# Design review of a nanobody against 4a-hydroxytetrahydrobiopterin dehydratase

The target was 4a-hydroxytetrahydrobiopterin dehydratase from Trebonia sp.

Target sequence: MDKLTSQQVTAELGTTPGWDVADGQLTRTVTRKDFRDALLYVNAIGYLAEQANHHPDIAITSWNKVTLHLVTHSAGGLTAKDFALARQISELG

Starting nanobody, numbered sequentially along the chain: QVQLVESGGGLVQAGGSLRLSCAASGSTFDIRLMGWYRQAPGKQRELVAAITRNGIITYADSVKGRFTLSRDNAKNTVYLQMNSLKPEDTAVYYCNVNLDRVYWGQGTQVTVSS

The two are predicted to dock like this:
């Protein structure tokens, strides 16, 4: 999986709702309704990650705040896999 | 709810200049990226230029050195200065904003005659 250029990352980011790039990684932070909703959201993300064989860093903090990071370590940066999974996660809400 | 107001398109002769403007209003907290895409007839929509929240600006190779993107953070407005226009720059230009959703402007026609 080939590392995207800066131009490619920016183009992909423009069509990937609710995500940022920081420190070479895709990042998303959302505040969920409550802990139950946050946990179910993370569980759904886990399912998507397993299906894609591509796994974000996932944290729940402050009982309802979910933070995600995506990068392709083997490529040394962002790839199409990161953006594909990011978009699927955005579809969850 | 976010609204985008685009302006500045039109008809110009090759070698000329145009300045596009896009102002985002409404619930604009936490804008992640603002920029411009364009779509010529029969072609896919392509990135022209965009600026991230951190101020990093990216240009398509086809416009580097000719187009300049700038941003007024206080007004949530981006400007695209298009110099040395060529007929191949003819397209509908769309303002693009990434927030909680991806927002697109209605598009503004830029036509460059030879």
């Amino acid at each position: 999986m080939d590392k995207l250029t800066s131009q490619q990352v920016t183009a992909e980011l423009g069509t990937t709702p609710g995500w940022d790039v920081a420190d070479g990684q895709l990042t998303r932070t959302v505040t969920r309704k409550d802990f139950r909703d946050a946990l179910l959201y993370v569980n759904a993300i886990g399912y998507l990650a397993e299906q894609a064989n591509h796994h974000p860093d996932i944290a729940i903090t402050s009982w309802n705040k979910v933070t995600l990071h995506l990068v392709t370590h083997s490529a040394g940066g962002l790839t199409a896999k990161d953006f594909a999974l990011a978009r699927q996660i955005s579809e969850l809400g | 709810q976010v609204q985008l107001v685009e302006s500045g398109g039109g008809l110009v002769q090759a070698g000329g200049s145009l300045r596009l403007s896009c102002a985002a209003s409404g619930s604009t907290f936490d804008i992640r990226l603002m920029g411009w895409y364009r779509q010529a007839p029969g072609k896919q929509r392509e990135l022209v230029a965009a600026i991230t929240r951190n101020g990093i600006i990216t240009y398509a190779d086809s416009v580097k050195g000719r187009f300049t993107l700038s941003r007024d953070n206080a007004k949530n407005t981006v400007y695209l200065q298009m110099n040395s226009l060529k007929p191949e720059d003819t397209a509908v230009y769309y303002c693009n904003v990434n927030l909680d959703r991806v927002y697109w402007g209605q598009g503004t026609q830029v036509t460059v005659s030879s």

All complexes were modeled, and all binding outcomes were predicted from them rather than measured.

1. L99D and D100E in the binder's CDR3 favored predicted binding to the target. Position 99 kept its backbone hydrogen bond to target G18. D100 had only grazed target P17 and G18, whereas the longer E100 formed a salt bridge with target R28, which also lay near the binder's like-charged R32. The added reach plausibly helped, though neither mutation was tested alone. This design became the reference, the basis for further mutations and comparisons.

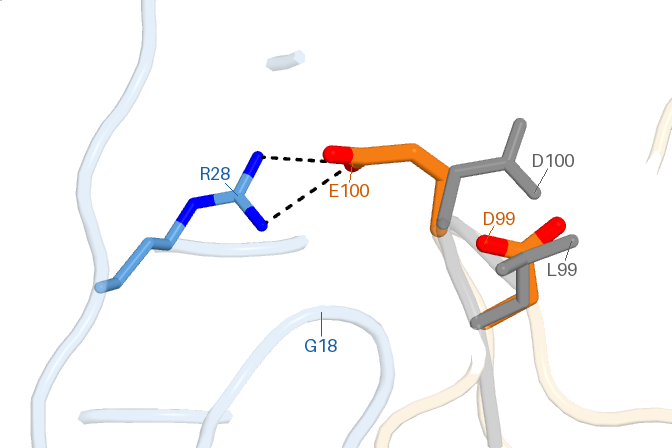
L99D and D100E with target G18 and R28, showing old side chains in gray, new ones in orange and target residues in blue. In every panel, a dashed line is a polar contact in that particular model; the text goes by what most predictions agree on, which may be fewer bonds.

2. In the N96H and V102T design, the modeled bond with the target was far weaker than in the reference. H96 preserved the hydrogen bond to target G14, but polar T102 gave up valine's packing on target G14, T15 and P17. Binder L33, Y37 and L47 also lost contacts, suggesting that these CDR3 mutations loosened the fit along the target helix.

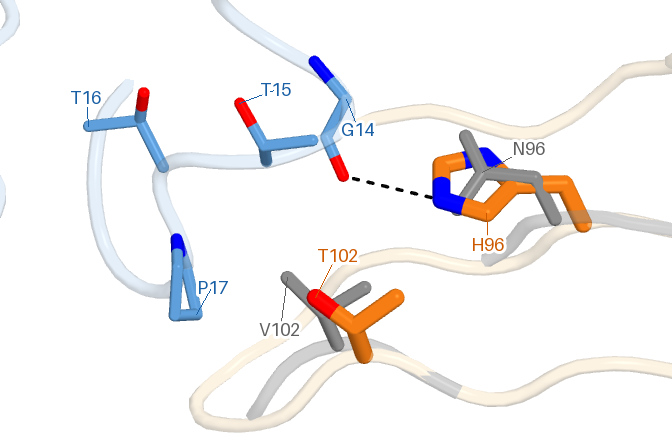
N96H and V102T with target G14, T15, T16 and P17.

3. For L33F in CDR1 and A50T in CDR2, predicted binding was far lower. L33 had rested against target L13 and G14, and A50 had brushed target T10. Both replacements were larger and may have crowded the helix, but the complex was too uncertain to show new contacts.

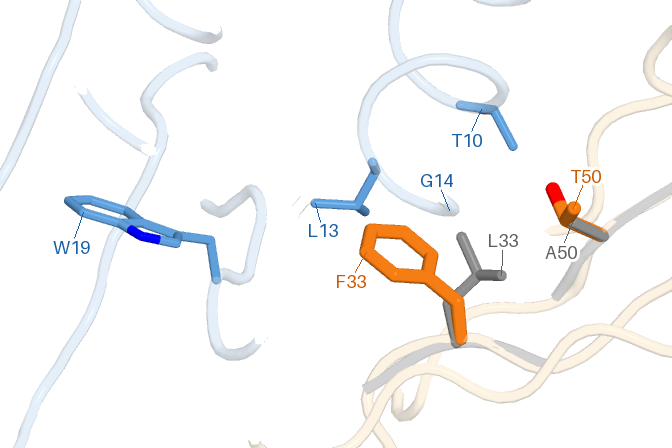
L33F and A50T laid onto the reference pose, with target T10, L13, G14 and W19.

4. T58I with V102A was strongly unfavorable for predicted binding. T58 in CDR2 had packed against target Q7 and T10 and hydrogen-bonded to T10. Isoleucine lacked the hydroxyl, and alanine offered less surface than V102 to the end of the target helix. Either loss could have mattered, as no reliable binding arrangement emerged.

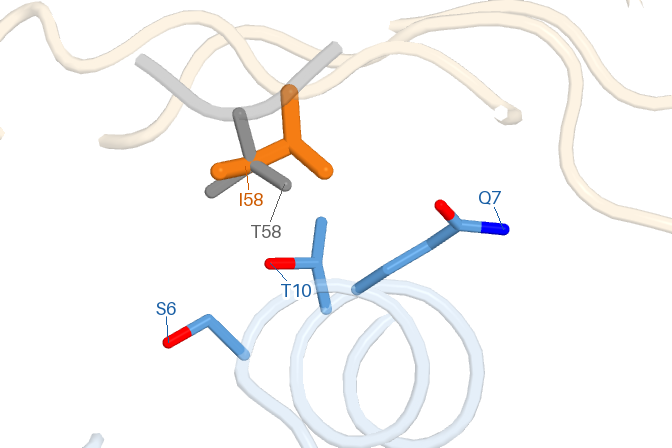
T58I with target S6, Q7 and T10.

5. The R53I and N96Q design was predicted to bind far less tightly than the reference. In CDR2, I53 still touched target D20 but could not replace arginine's salt bridge. Q96 retained the contacts with target G14. Binder N54 gained a hydrogen bond to the backbone of target V21, while binder R32 lost one to target G18. Removing a positive partner from D20 probably contributed.

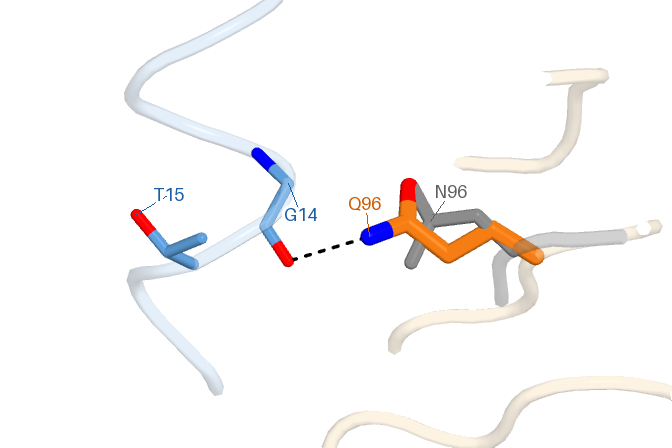
N96Q with target G14 and T15.

6. R53L and D99S in the binding loops disfavored predicted binding. Leucine reduced the salt bridge with target D20 to a glancing contact. S99 kept the backbone bond to target G18, but binder R32 lost its own bond to G18, and binder E100 lost its bridge to target R28. Weaker charge pairing was a likely cause.

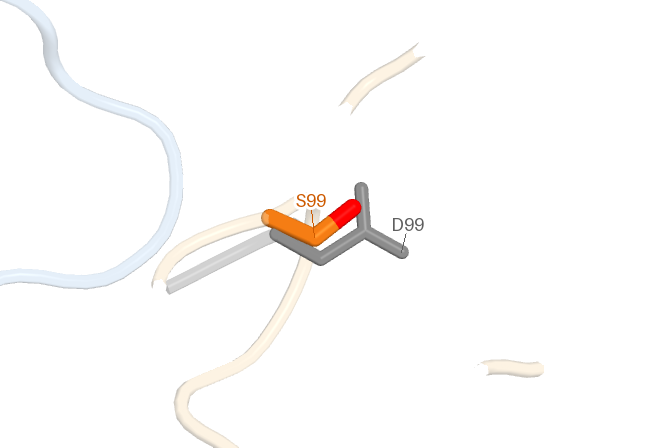
D99S, with no target residue close enough to draw.

7. In the N98H and E100W design, the computed bond with the target was far weaker than in the reference. N98 had hydrogen-bonded to the backbone of target L13, T16 and G18, where the helix ran into a loop, and E100 had paired with target R28. The binder could not be placed confidently. Histidine's ring probably matched that backbone less well than a compact amide, and tryptophan carried no charge.

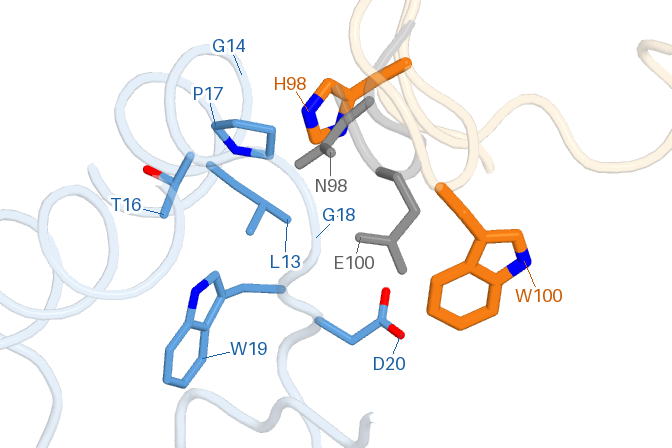
N98H and E100W with target L13, G14 and T16 through D20.

8. For R53Y and D99N, predicted binding was lower. Y53 lay against target D20 without arginine's salt bridge, while N99 kept the backbone bond to target G18. Binder R32 again lost its bond to G18, and binder N96 lost packing on target G14. Every uncharged replacement of R53 had accompanied a decline, suggesting that its charge mattered, although each came with another mutation.

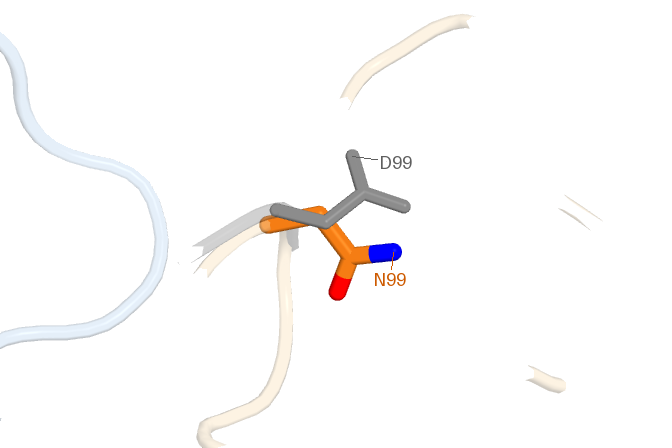
D99N, with no target residue near enough to appear.

9. T58S with Y59W in CDR2 was strongly unfavorable for modeled binding. Serine kept the hydrogen bond and packing with target T10 but lost threonine's packing on target Q7. W59, like tyrosine, only skimmed Q7, and binder L33 lost contact with target G14. The missing methyl group or the larger ring may have disturbed the fit against the helix.

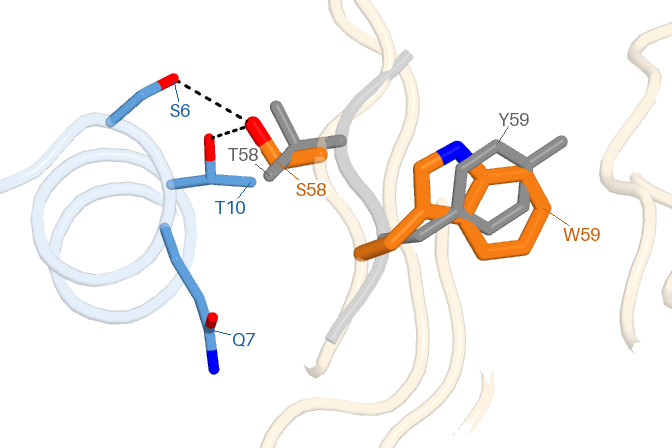
T58S and Y59W with target S6, Q7 and T10.

10. The D99H and V102A design was expected to bind less tightly than the reference. H99 retained the backbone bond to target G18, but neighboring E100 lost its salt bridge to target R28. A102 scarcely reached target G14, T15 and P17, which valine had covered, so alanine appeared too small for this patch.

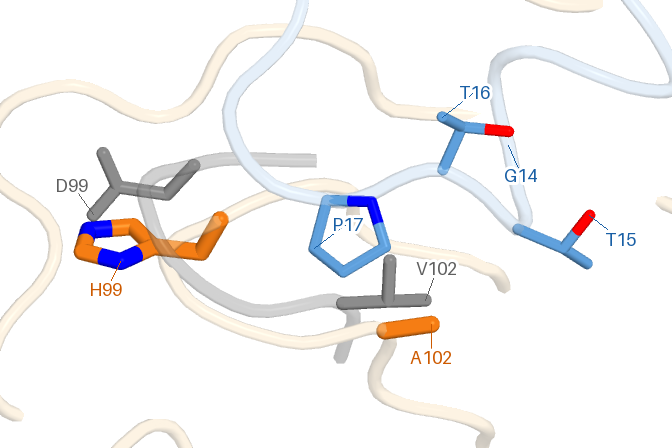
D99H and V102A with target G14, T15, T16 and P17.

11. R32S in CDR1 and V102L in CDR3 disfavored predicted binding. R32 had stretched across target G18, W19 and D20, with a hydrogen bond to G18 and a salt bridge to D20. Serine managed only a bond to the W19 backbone and packing on D20. L102 kept valine's contacts, but binder N96 lost its hold on target G14. Either arginine's lost reach or leucine's extra bulk could have been responsible.

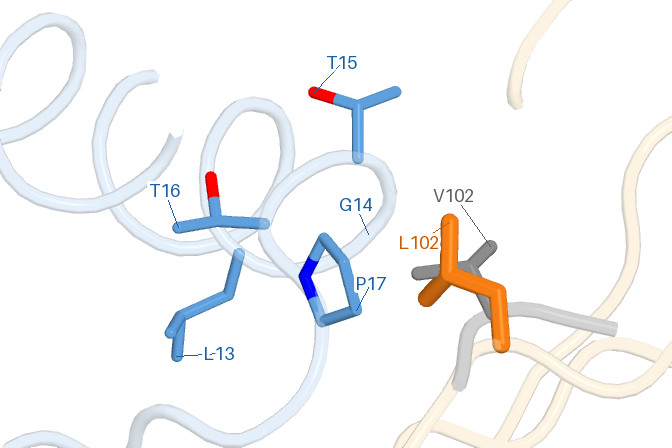
V102L with target L13 through P17.

12. In the N98Y and R101H design, the predicted bond with the target was far weaker than in the reference. No dependable pose emerged. Because R101 had only grazed target P17, the likelier cause was the bulky tyrosine replacing an amide bonded to the backbone of target L13, T16 and G18.

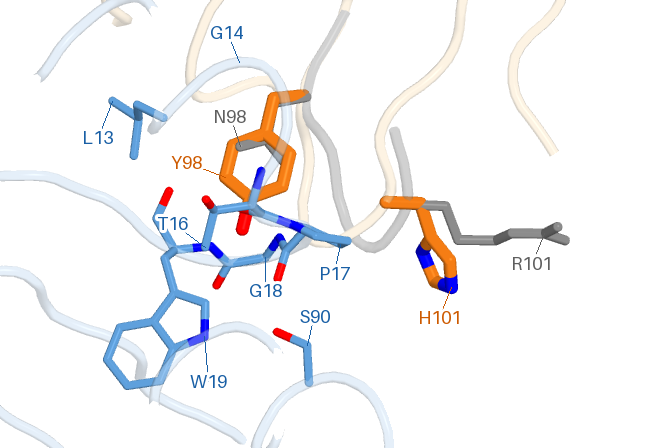
N98Y and R101H laid onto the reference pose, with target L13, G14, T16 through W19 and S90.

13. For F29S and T52I, predicted binding was higher. Position 29 in CDR1 made no lasting target contact before or after. In CDR2, T52 had lightly touched target L13, and I52 brushed both L13 and V21. Isoleucine may have suited these nonpolar neighbors, but such faint contacts did not explain the gain. Both mutations were carried forward in the new reference.

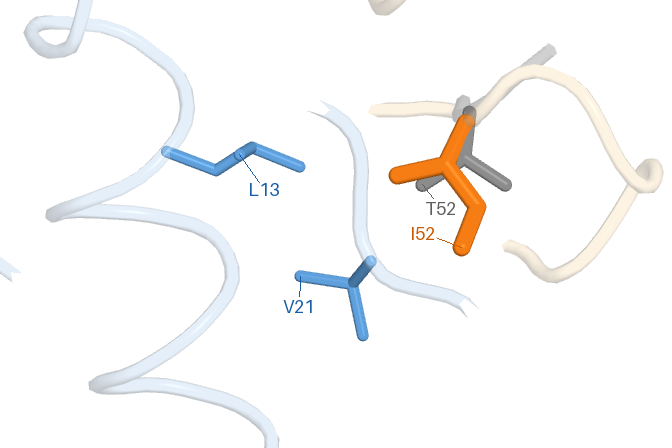
T52I with target L13 and V21.

14. D99A with E100D was unfavorable for predicted binding. A99 kept the backbone bond to target G18, although binder R32 lost its bond there. D100 retained the negative charge but lost the salt bridge to target R28 and merely skimmed target P17. As in the starting design, aspartate seemed too short to reach R28.

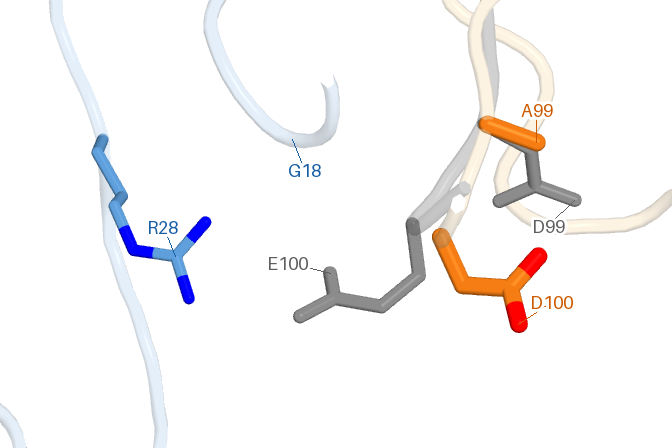
D99A and E100D with target G18 and R28.

15. The R32H and N98Y design was predicted to bind far less tightly than the reference. Both original side chains had hydrogen-bonded to the target backbone at G18, and R32 had also paired with target D20. The new complex was too uncertain to interpret, but rigid rings probably could not reproduce that grip on the loop.

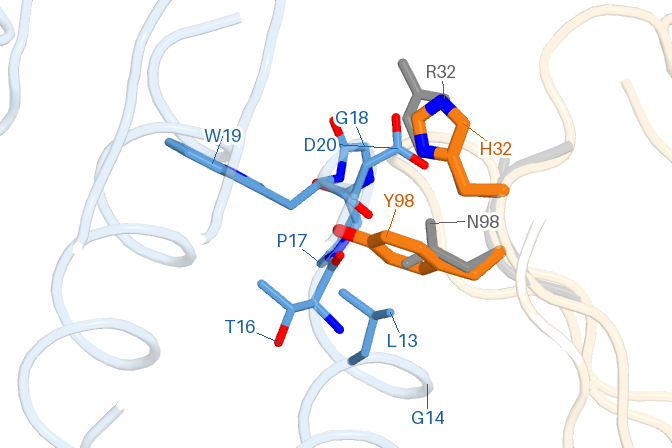
R32H and N98Y laid onto the reference pose, with target L13, G14 and T16 through D20.

16. T28V and L33Q in the binder's CDR1 favored predicted binding. Neither T28 nor V28 steadily contacted the target. Q33 kept leucine's packing on target L13 and exchanged its contact with G14 for a hydrogen bond to the backbone of target T10. Binder Y37 gained packing on target A11, while binder R32 lost its salt bridge to target D20. The new bond to the helix plausibly helped offset that loss. This design became the reference.

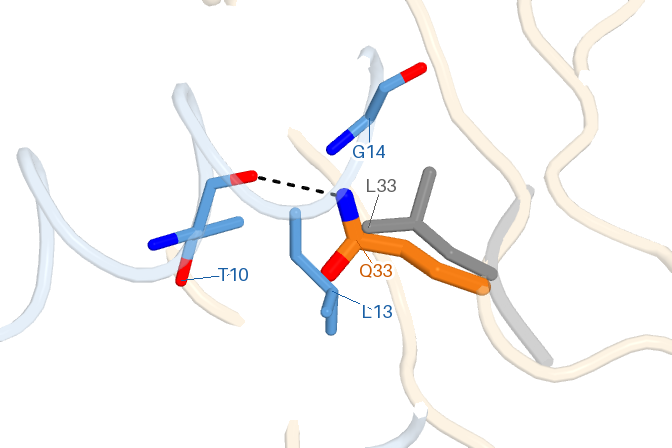
L33Q with target T10, L13 and G14.

17. In the Q33L and V102L design, the modeled bond with the target was weaker than in the reference. L33 regained packing on target G14 but gave up the hydrogen bond to target T10. L102 stayed against target T15 and P17 but left G14, which binder Y37 now touched. The result supported a role for glutamine's amide without isolating it.

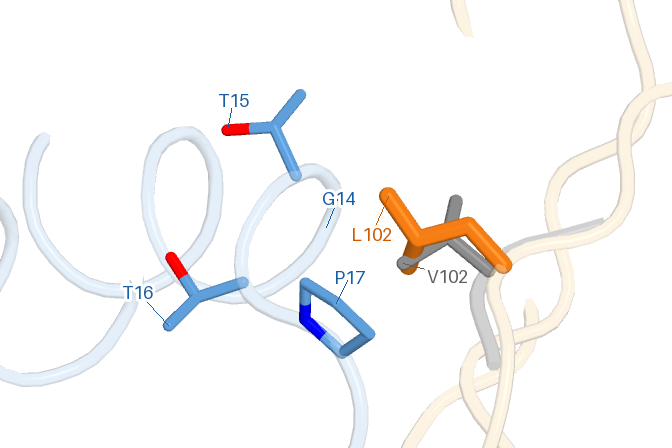
V102L with target G14, T15, T16 and P17.

18. For Q33G and N96T, predicted binding was far lower. Glycine lost glutamine's contacts with target T10 and L13, and T96 only brushed target G14, where asparagine had packed and hydrogen-bonded. Binder R32 recovered its salt bridge to target D20, which apparently could not compensate for the lost hold on the helix.

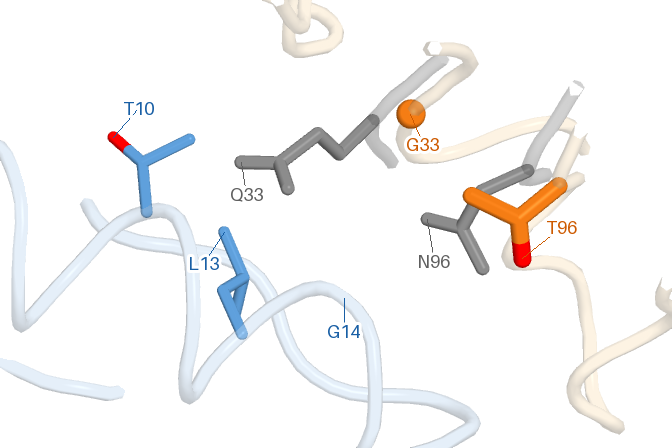
Q33G and N96T with target T10, L13 and G14.

Design 16 was the best overall, carrying T28V, F29S, L33Q, T52I, L99D and D100E. Its interface was modeled with confidence, and its predicted binding was far better than that of the starting nanobody.

Final sequence: QVQLVESGGGLVQAGGSLRLSCAASGSVSDIRQMGWYRQAPGKQRELVAAIIRNGIITYADSVKGRFTLSRDNAKNTVYLQMNSLKPEDTAVYYCNVNDERVYWGQGTQVTVSS

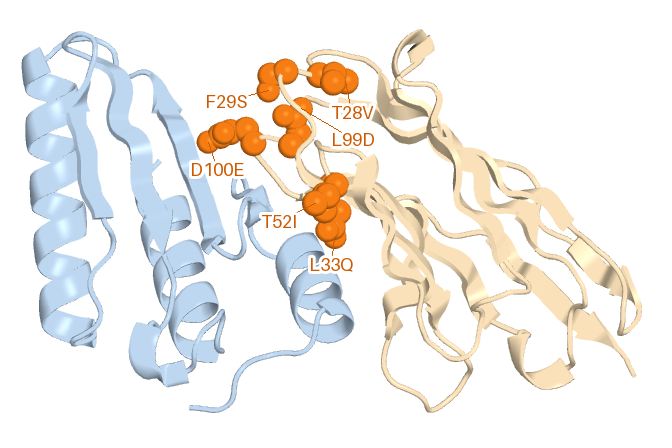
The whole final complex, with the target in pale blue, the binder in pale orange and side chains that differ from the start as orange spheres.

The predictions favored a binder that met the target's exposed backbone with amide side chains: Q33 at target T10, N96 at G14, and N98 at L13, T16 and G18. Around these, they favored T58 against target Q7 and T10, and a medium-sized nonpolar V102 against target G14, T15 and P17. Binder framework residues Y37, L47 and D61 also contacted the helix but were never varied.

On the target's strands, the predictions favored long, oppositely charged partners, with binder R53 facing D20 and binder E100 facing R28. Binder R32 covered target G18 through D20, though its salt bridge appeared dispensable. Position 99 bonded through its backbone with every side chain tried, yet all designs that replaced its aspartate fared worse.

Binder changes to avoid were rings at 98, loss of charge at 32 or 53, a shorter acid at 100, phenylalanine or glycine at 33, and even conservative replacements at 58, 96 and 102. Because mutations always came in pairs, these preferences for individual positions remained inferences.